The surface covered by this antibody Fv was a patch of strands, loops and a short helix, in which acidic side chains lay near an arginine and a tryptophan. It belonged to a eukaryotic protein containing a prolyl 4-hydroxylase alpha subunit Fe(2+) 2OG dioxygenase domain. All structures and binding effects described here were computed by a structure prediction model, and none was measured in a laboratory.

Target sequence: MGPHLRGVVHAMQSPPFLAFLEALTGISPLIVDPTLFGAGLHQILRNGSLQIHADFNSHRQLRLERRVNVFLFLNHDWDDAWGGELELWNRPMTQCEARIAPVRNRLVVFSSTDYSYHGHADPLACPPHRSRRSIAMYYYTRDRPQWEM

Starting Fv: VH: EVQLQESGPSLVKPSQTLSLTCSVTGDSVDANRWSWIRKFPGNKLEYMGYIAPNGITVYHPSLKSRISITRDTSKNQYYLQLNSVTTEDTATYYCARYRLYYWGQGTSVTVSS VL: DIVLTQSPATLSVTPGDSVSLSCRASQSVSSFLHWYQQKSHESPRLLIKYAKKLLSGIPSRFSGSGSGTDFTLSINSVETEDFGMYFCQQDKTDPFTFGGGTKLEIK

Predicted starting complex, target first:
């Protein structure tokens, strides 16, 4: 990971950014996993996909609950015809509520529950020298309210 | 080349079930998302829903109590079922591949007593 | 549901005229807006995907522009084969929706 990307990841762990996420989501106090387990730079190559799923949200070693996902997309000059849009689905998995193109500097924040279904299900049609790149960051609390169970 | 062809009855009585078949060649019904669309008299189009490779179905909310989209991979076909039809369901019905430009030729269905 | 409003409902023109067809979305669809042509007794044909991407085999006199909520399909120098219905469609959010259509007819 280059020095610019490390700087971005560091900023996404900062107290001002956590305060921003808390104000935005109404979830507090947010805790960052210092080990960044499962977090950081992600890259999906041509023909790659990620089926619609919900994340595993318990951090057993730290006894924390993952409450907020943040994705920052890094893809310069992304062509929408290449696909790769992030799909956010409703709880019953009957409708996709949003399709979000993975364009550079787009920040997506969503709550992470056992029913926060997401993915990019269609195989990427980008050229062989291009890939879908993002920074994924996860934020935790010690407890989860019953209505999210 | 991907080709789609609709088949089924052209006349259905009110309160009955409309059943249509889409036969697909040149692609697999479990490898893409597959759609049903209808065009009403007066040139209004409605996207009825689709079936995805993992079996998830998405339906227009106004139809969700009456619609079913299924598939049979051994025949490379997918199906529309629309229950409890009324004269307002009179339309030309199309099958189409999701996100691509392949459409069937359409089949005209009249709902009448 | 995202409502797509097409205007005008009917455009009467002489071959050789240049025209613009409007599609307005009730909320942002980003670039997830596509244009179809449907001639009498034919199935819809996709012309432009993702607002601006002309499909292979579609004449270069067709072009698309816009993003978000306001979209335009332009035809430079209409030919007799272009008369028919034009629809916009969004796939940003389920359910997918179509506009009400614009009829392009000979004056």
């Amino acid at each position: 990971m280059g020095p610019h990307l490390r700087g971005v990841v560091h900023a996404m762990q900062s107290p001002p950014f956590l305060a921003f996420l808390e104000a935005l989501t109404g979830i507090s106090p947010l805790i960052v996993d210092p080990t960044l387990f499962g977090a950081g730079l992600h890259q999906i190559l041509r023909n790659g996909s990620l089926q619609i799923h919900a994340d595993f949200n318990s951090h057993r070693q730290l006894r924390l609950e993952r409450r907020v996902n943040v994705f920052l997309f890094l893809n310069h000059d992304w062509d929408d015809a290449w696909g790769g849009e992030l799909e956010l689905w409703n709880r019953p998995m009957t409708q996709c509520e949003a399709r979000i193109a993975p364009v550079r500097n787009r920040l997506v924040v969503f709550s992470s529950t056992d029913y926060s279904y997401h993915g990019h299900a269609d195989p990427l049609a980008c050229p062989p020298h291009r890939s879908r790149r993002s920074i994924a960051m996860y934020y935790y609390t010690r407890d989860r309210p019953q209505w999210e169970m | 080349e991907v080709q789609l062809q609709e088949s089924g009855p052209s006349l259905v009585k009110p309160s009955q079930t409309l059943s249509l078949t889409c036969s697909v060649t040149g692609d697999s019904v479990d490898a893409n998302r597959w759609s049903w669309i209808r065009k009403f008299p007066g040139n209004k189009l409605e996207y009825m829903g689709y079936i995805a490779p993992n079996g998830i179905t998405v339906y227009h909310p106004s139809l969700k109590s009456r619609i079913s989209i299924t598939r049979d991979t051994s025949k490379n076909q997918y199906y529309l079922q629309l229950n409890s039809v009324t004269t307002e369901d009179t339309a030309t019905y199309y099958c189409a591949r999701y996100r691509l430009y392949y459409w069937g030729q359409g089949t005209s269905v009249t709902v009448s007593s | 549901d995202i409502v797509l409003t097409q205007s005008p409902a009917t455009l009467s023109v002489t071959p050789g005229d240049s025209v613009s067809l409007s599609c307005r979305a009730s909320q942002s669809v980003s670039s997830f807006l596509h244009w179809y042509q449907q001639k009498s007794h034919e199935s819809p044909r996709l012309l432009i995907k993702y607002a601006k991407k002309l499909l292979s085999g579609i004449p270069s006199r067709f072009s698309g522009s816009g993003s978000g909520t306001d979209f335009t399909l332009s035809i430079n120098s209409v030919e007799t084969e272009d008369f028919g219905m034009y629809f916009c469609q969004q796939d940003k959010t389920d359910p997918f929706t179509f506009g009400g259509g614009t009829k392009l007819e000979i004056k």

Binder residues are marked HC (heavy chain) or LC (light chain) and numbered sequentially along each chain, without an antibody numbering scheme. In the starting model, LC CDR3 ran along target residues Q95 to R99, HC CDR2 covered target W89, and basic residues from both chains met the acidic groups. Each mutant was compared with the baseline, the best design up to that point.

## HC L100E

HC L100E was predicted to be severely damaging. This CDR3 leucine had made no steady contact with the target, yet with glutamate in its place the model found no reliable binding arrangement. The contacts did not explain the loss, although a new charge might have disturbed the loop's own packing.

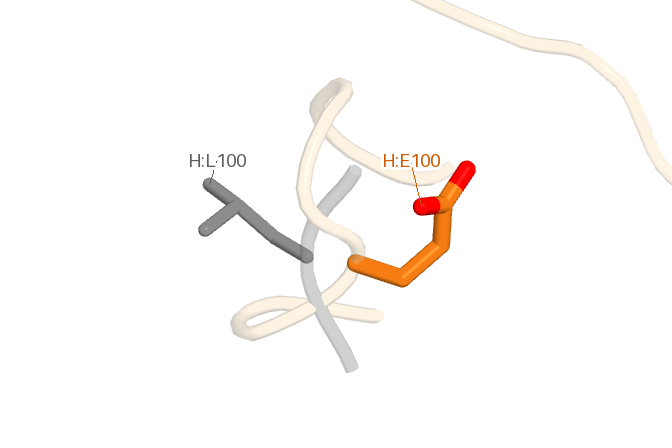
HC L100E, with no target residue near enough to draw; close-ups show the old side chain in gray, the new in orange and target residues in blue. The close-ups each come from a single predicted structure, whose polar contacts are dashed; the discussion ignores those that don't recur across predictions.

## HC T57R + LC D94Q

HC T57R + LC D94Q ranked far lower, and the complex could not be modelled with confidence. HC T57 had only grazed target T94. LC D94, in CDR3, had packed against target Q95 and C96, hydrogen-bonded to the C96 backbone and formed a salt bridge with target R99. Neutral glutamine cannot supply that bridge, which made it the likelier cause, but the pair did not separate the two swaps.

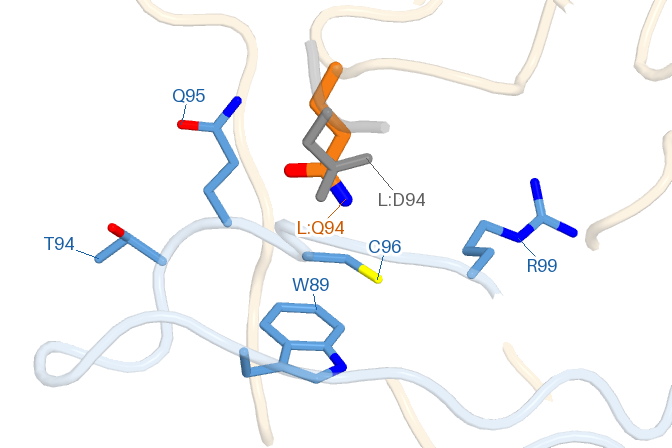
LC D94Q with target W89, T94, Q95, C96 and R99.

## LC K92Q

The calculation favored LC K92Q, which became the baseline. Lysine and glutamine at this CDR3 position made the same hydrogen bonds to the backbone of target R99, including a main-chain pairing that needs no particular side chain. The unchanged contacts left the predicted gain unexplained.

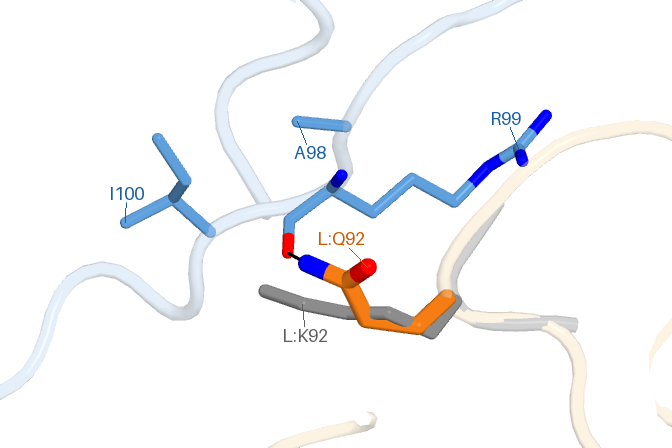
LC K92Q with target A98, R99 and I100.

## HC P53T + LC D91S

HC P53T + LC D91S was superior by the score, and both swaps were carried forward. In HC CDR2, proline had made no steady contact, whereas threonine lightly touched target D122. LC position 91 brushed target R99 both before and after, and the framework residue LC K49 newly packed against target A81. These small changes suggested a subtle resettling of the interface, for which neither swap could be credited alone.

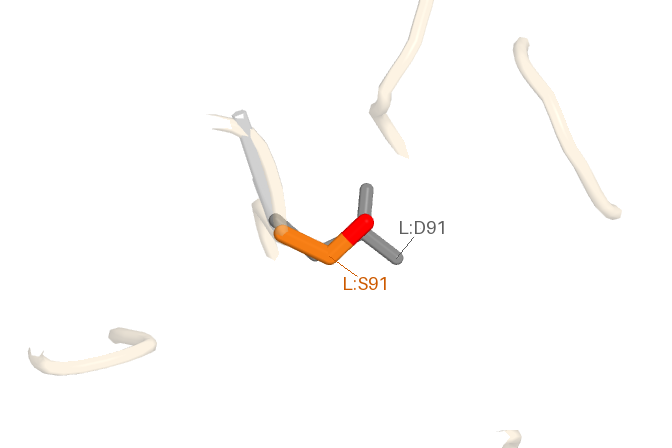
LC D91S, with no target residue near enough to draw.

## LC Q92R + D94W

A large predicted loss followed LC Q92R + D94W, and no dependable pose remained. Both original residues had held the target's backbone, LC Q92 at R99 and LC D94 at C96. The mutant removed the acidic partner of target R99 while adding a positive charge and a bulky ring nearby, a combination probably ill suited to a site built around an arginine.

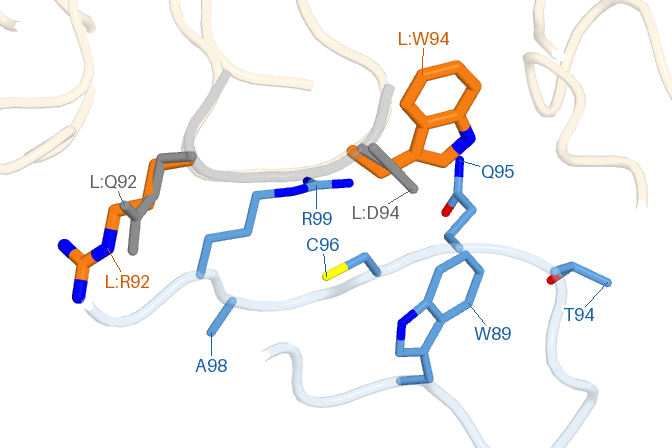
LC D94W + Q92R laid onto the earlier design's pose, with target W89, T94, Q95, C96, A98 and R99.

## LC F32G + D94E

LC F32G + D94E was strongly disfavored by the calculation, which gave no trustworthy placement of the Fv. LC F32, in CDR1, had packed against target E85, R99 and A101, and glycine offered nothing to replace its ring. Glutamate kept the charge of LC D94 but is one methylene longer. Lost packing, altered reach or both could have been responsible.

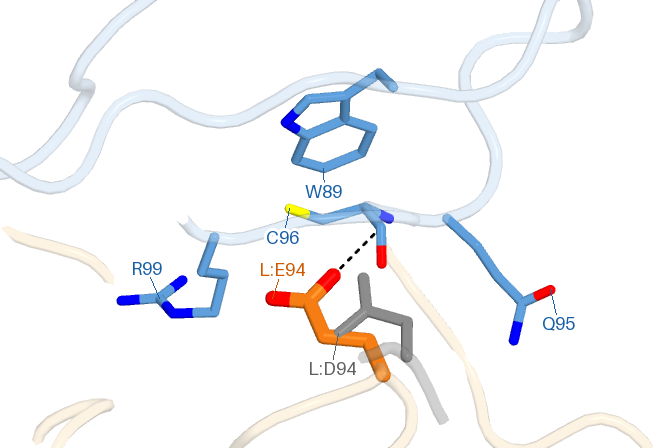
LC D94E with target W89, Q95, C96 and R99.

## HC A31S + LC Q92K

HC A31S + LC Q92K was predicted to be tolerated, ranking about level with the baseline, and was not adopted. HC position 31, in CDR1, had no steady target contact with either side chain. The restored LC K92 kept the backbone hydrogen bonds to target R99 and also packed against it. Glutamine's earlier predicted advantage therefore seemed to depend on the surrounding sequence.

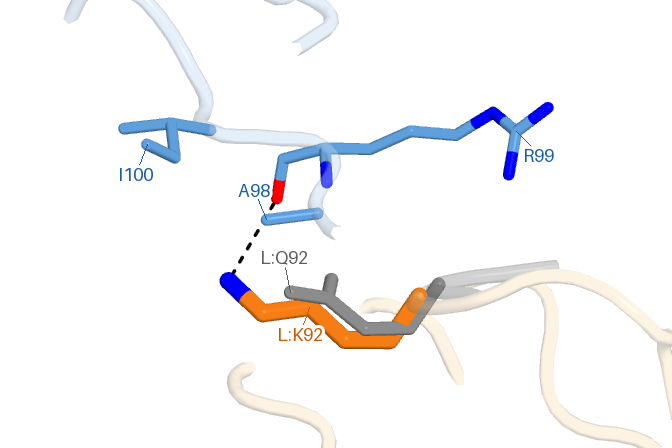
LC Q92K with target A98, R99 and I100.

## LC D94G

LC D94G on its own ranked far lower. Without the aspartate, which had engaged target Q95, C96 and R99, the model settled on no confident complex. This swap isolated the position, showing that changing it was sufficient for a large predicted loss. Glycine both deleted the carboxylate and probably loosened the loop.

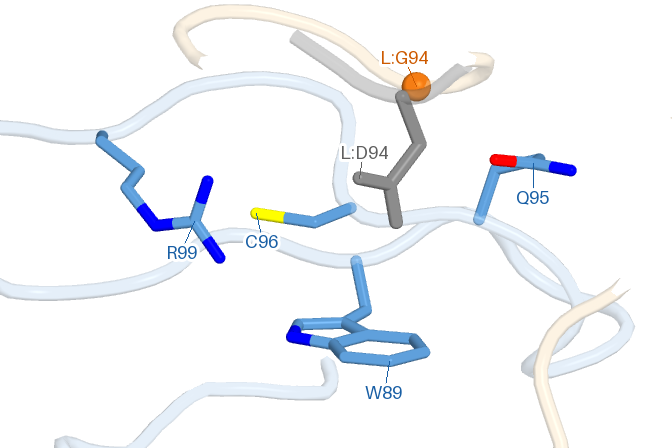
LC D94G with target W89, Q95, C96 and R99.

## HC A52M + LC S31T

HC A52M + LC S31T was predicted to be advantageous and became the baseline. HC A52, in CDR2, had made no steady contact, but the longer methionine packed against target W89. A flexible, nonpolar side chain is well suited to lying against an indole ring. LC T31 preserved the hydrogen bond that serine had made to target D80. The new packing was the more evident explanation, though neither swap was tested alone.

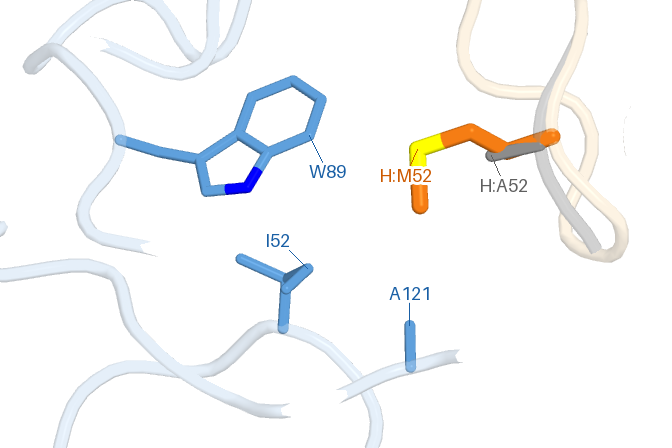
HC A52M with target I52, W89 and A121.

## LC S91D + D94Y

LC S91D + D94Y was far inferior by the score and left the binding geometry unresolved. LC S91 had only skimmed target R99, while LC D94 had supplied a salt bridge to it. Returning an aspartate to position 91 did not compensate for tyrosine at 94, suggesting that the placement of the charge mattered more than its mere presence in the loop.

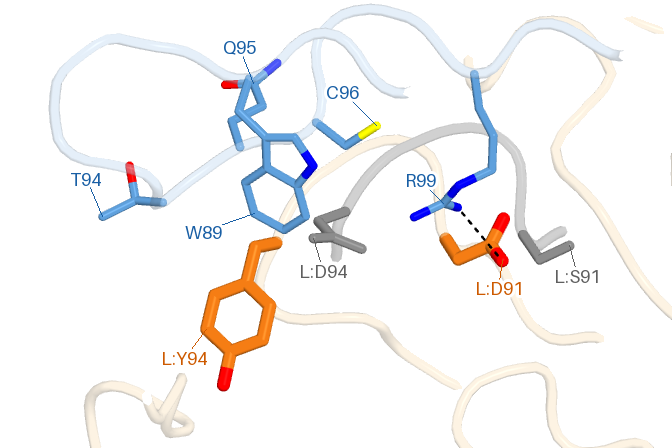
LC D94Y + S91D with target W89, T94, Q95, C96 and R99.

## LC D94G on the updated baseline

Repeated on the baseline carrying HC M52 and LC T31, LC D94G ranked lower, by a plain but smaller margin. This time a pose survived. Glycine retained the main-chain hydrogen bond to target C96 but lost the salt bridge and the packing.

The effects spread to the neighbors. Target R99 lost its hydrogen bond from HC Y50 and its packing with LC F96, and came close to the like-charged HC R99. LC F32 also parted from target A101. New contacts from HC N54 to target Q51 and from LC S91 to target R99 did not make up the difference. The aspartate thus appeared to position the target's arginine for several other partners.

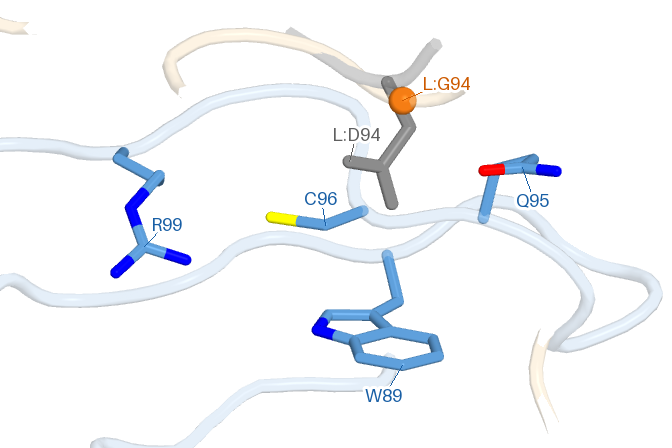
LC D94G with target W89, Q95, C96 and R99.

## HC R99A

HC R99A brought a predicted loss. The binder's CDR3 arginine had formed salt bridges with target E85 and D122, and alanine made no steady contact. The single swap supported the inference that this acidic patch needed a long, positively charged partner.

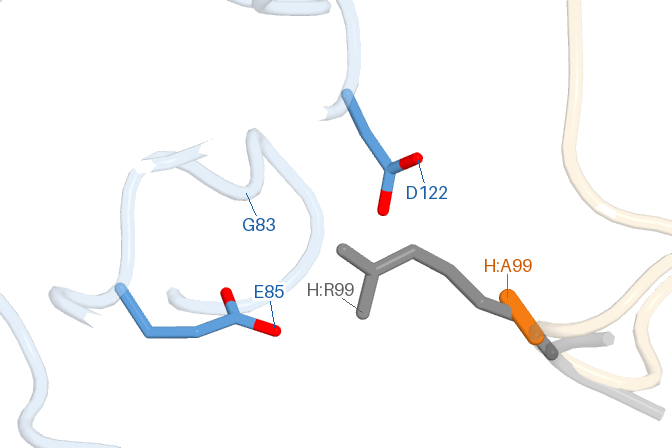
HC R99A with target G83, E85 and D122.

## HC Y50E + Y59H

The calculation disfavored HC Y50E + Y59H, both in CDR2. Histidine preserved the backbone hydrogen bond from HC position 59 to target Q95. HC Y50 had hydrogen-bonded to target R99, but the shorter glutamate made no steady contact despite its complementary charge. HC Y98 also lost its hydrogen bond to that arginine, and LC F32 its packing on target A101. The contacts pointed mainly to position 50, without proving it.

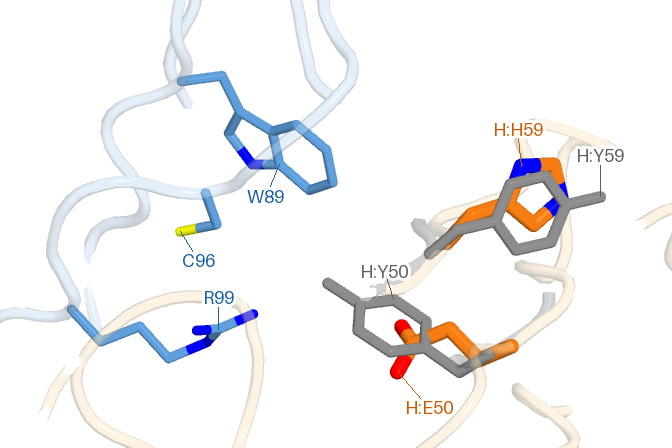
HC Y59H + Y50E with target W89, C96 and R99.

## HC Y50I + I56V

HC Y50I + I56V was predicted to be highly damaging. Isoleucine had no hydroxyl to replace the hydrogen bond to target R99. HC I56, by then only lightly touching target W89 and M93, gave way to a valine with no steady contact. New packing of HC Y98 on target D122 did not compensate. Both replacements of HC Y50 had lost the same bond, consistent with a need for tyrosine's reach and hydroxyl.

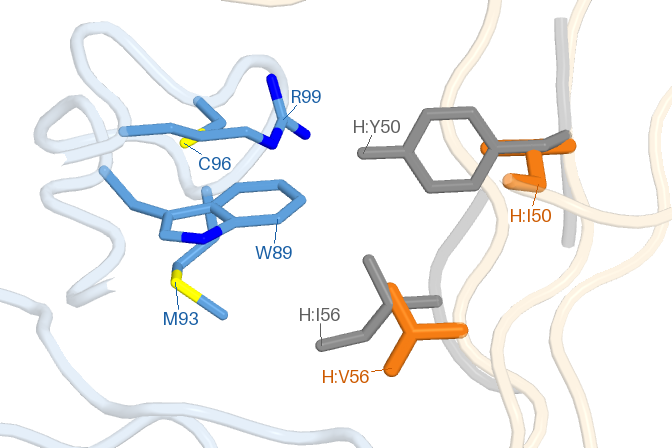
HC Y50I + I56V with target W89, M93, C96 and R99.

## HC A31S

Alone, HC A31S left the ranking essentially unchanged and was not kept. Neither alanine nor serine engaged the target steadily, so the added hydroxyl apparently had nothing to contribute.

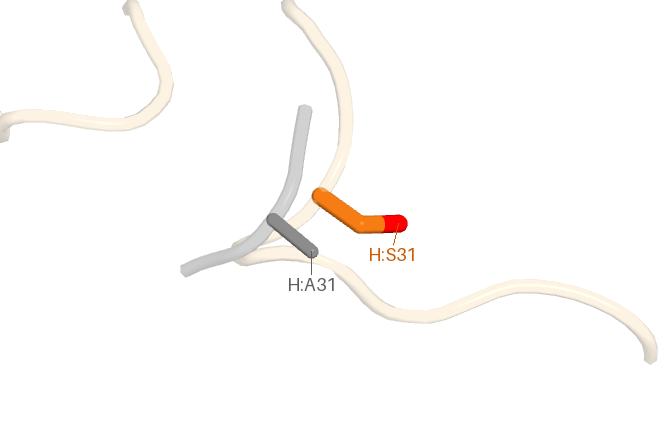
HC A31S, with no target residue near enough to draw.

## LC D94Q + P95Q

LC D94Q + P95Q ranked much lower, with no convincing docked arrangement. The swap at 94 again removed the charge that had paired with target R99. LC P95 had scarcely touched target Q95, but its ring may have helped to shape the loop, so the loss could not be assigned to one swap.

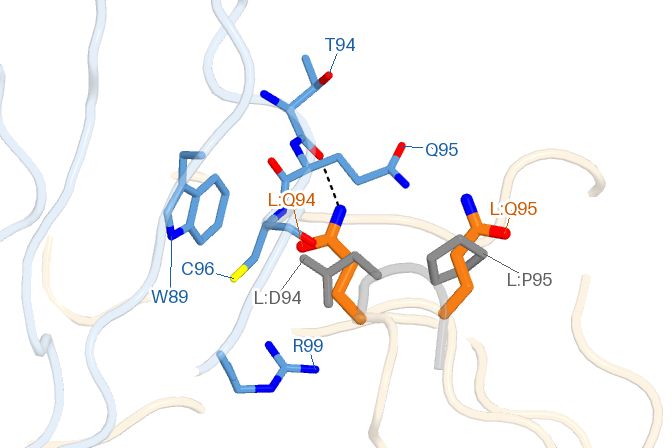
LC D94Q + P95Q with target W89, T94, Q95, C96 and R99.

## The resulting design and the target's preferences

The best design carried HC A52M + P53T and LC S31T + D91S + K92Q. It ranked far higher than the start, and its predicted interface was moderately confident.

Final Fv: VH: EVQLQESGPSLVKPSQTLSLTCSVTGDSVDANRWSWIRKFPGNKLEYMGYIMTNGITVYHPSLKSRISITRDTSKNQYYLQLNSVTTEDTATYYCARYRLYYWGQGTSVTVSS VL: DIVLTQSPATLSVTPGDSVSLSCRASQSVSTFLHWYQQKSHESPRLLIKYAKKLLSGIPSRFSGSGSGTDFTLSINSVETEDFGMYFCQQSQTDPFTFGGGTKLEIK

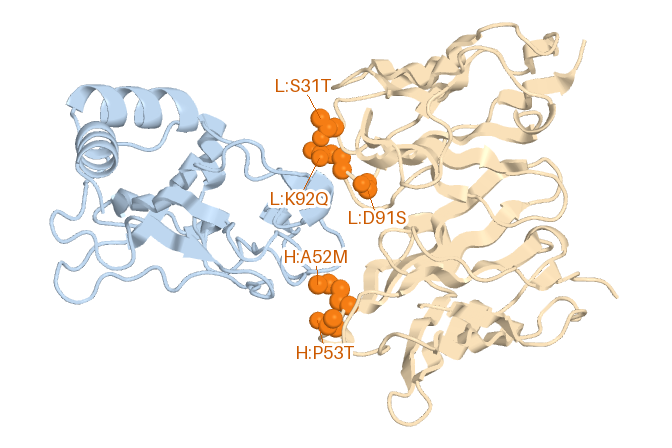
The whole final complex, with the target in pale blue, the binder in pale orange and side chains differing from the start as orange spheres.

The predictions favored a binder organized around target R99, with aspartate at LC 94 for the salt bridge, tyrosines at HC 50 and 98 for hydrogen bonds, and phenylalanines at LC 32 and 96 for packing. LC 92 bound through the backbone and accepted glutamine or lysine. The acidic patch favored arginine at HC 99, while the untested HC R33 paired with target E87 and D122, and LC K53 with target D79. The favored design also set nonpolar side chains, HC M52 and V58, against target W89, and a small hydroxyl residue at LC 31 beside target D80.

Above all, the predictions argued against replacing LC D94, since every mutant that did so ranked lower. They also disfavored truncating HC R99, placing glutamate at HC 100, and the paired swaps that removed HC Y50 or LC F32. The predicted gains came from changes that left the network around target R99 intact.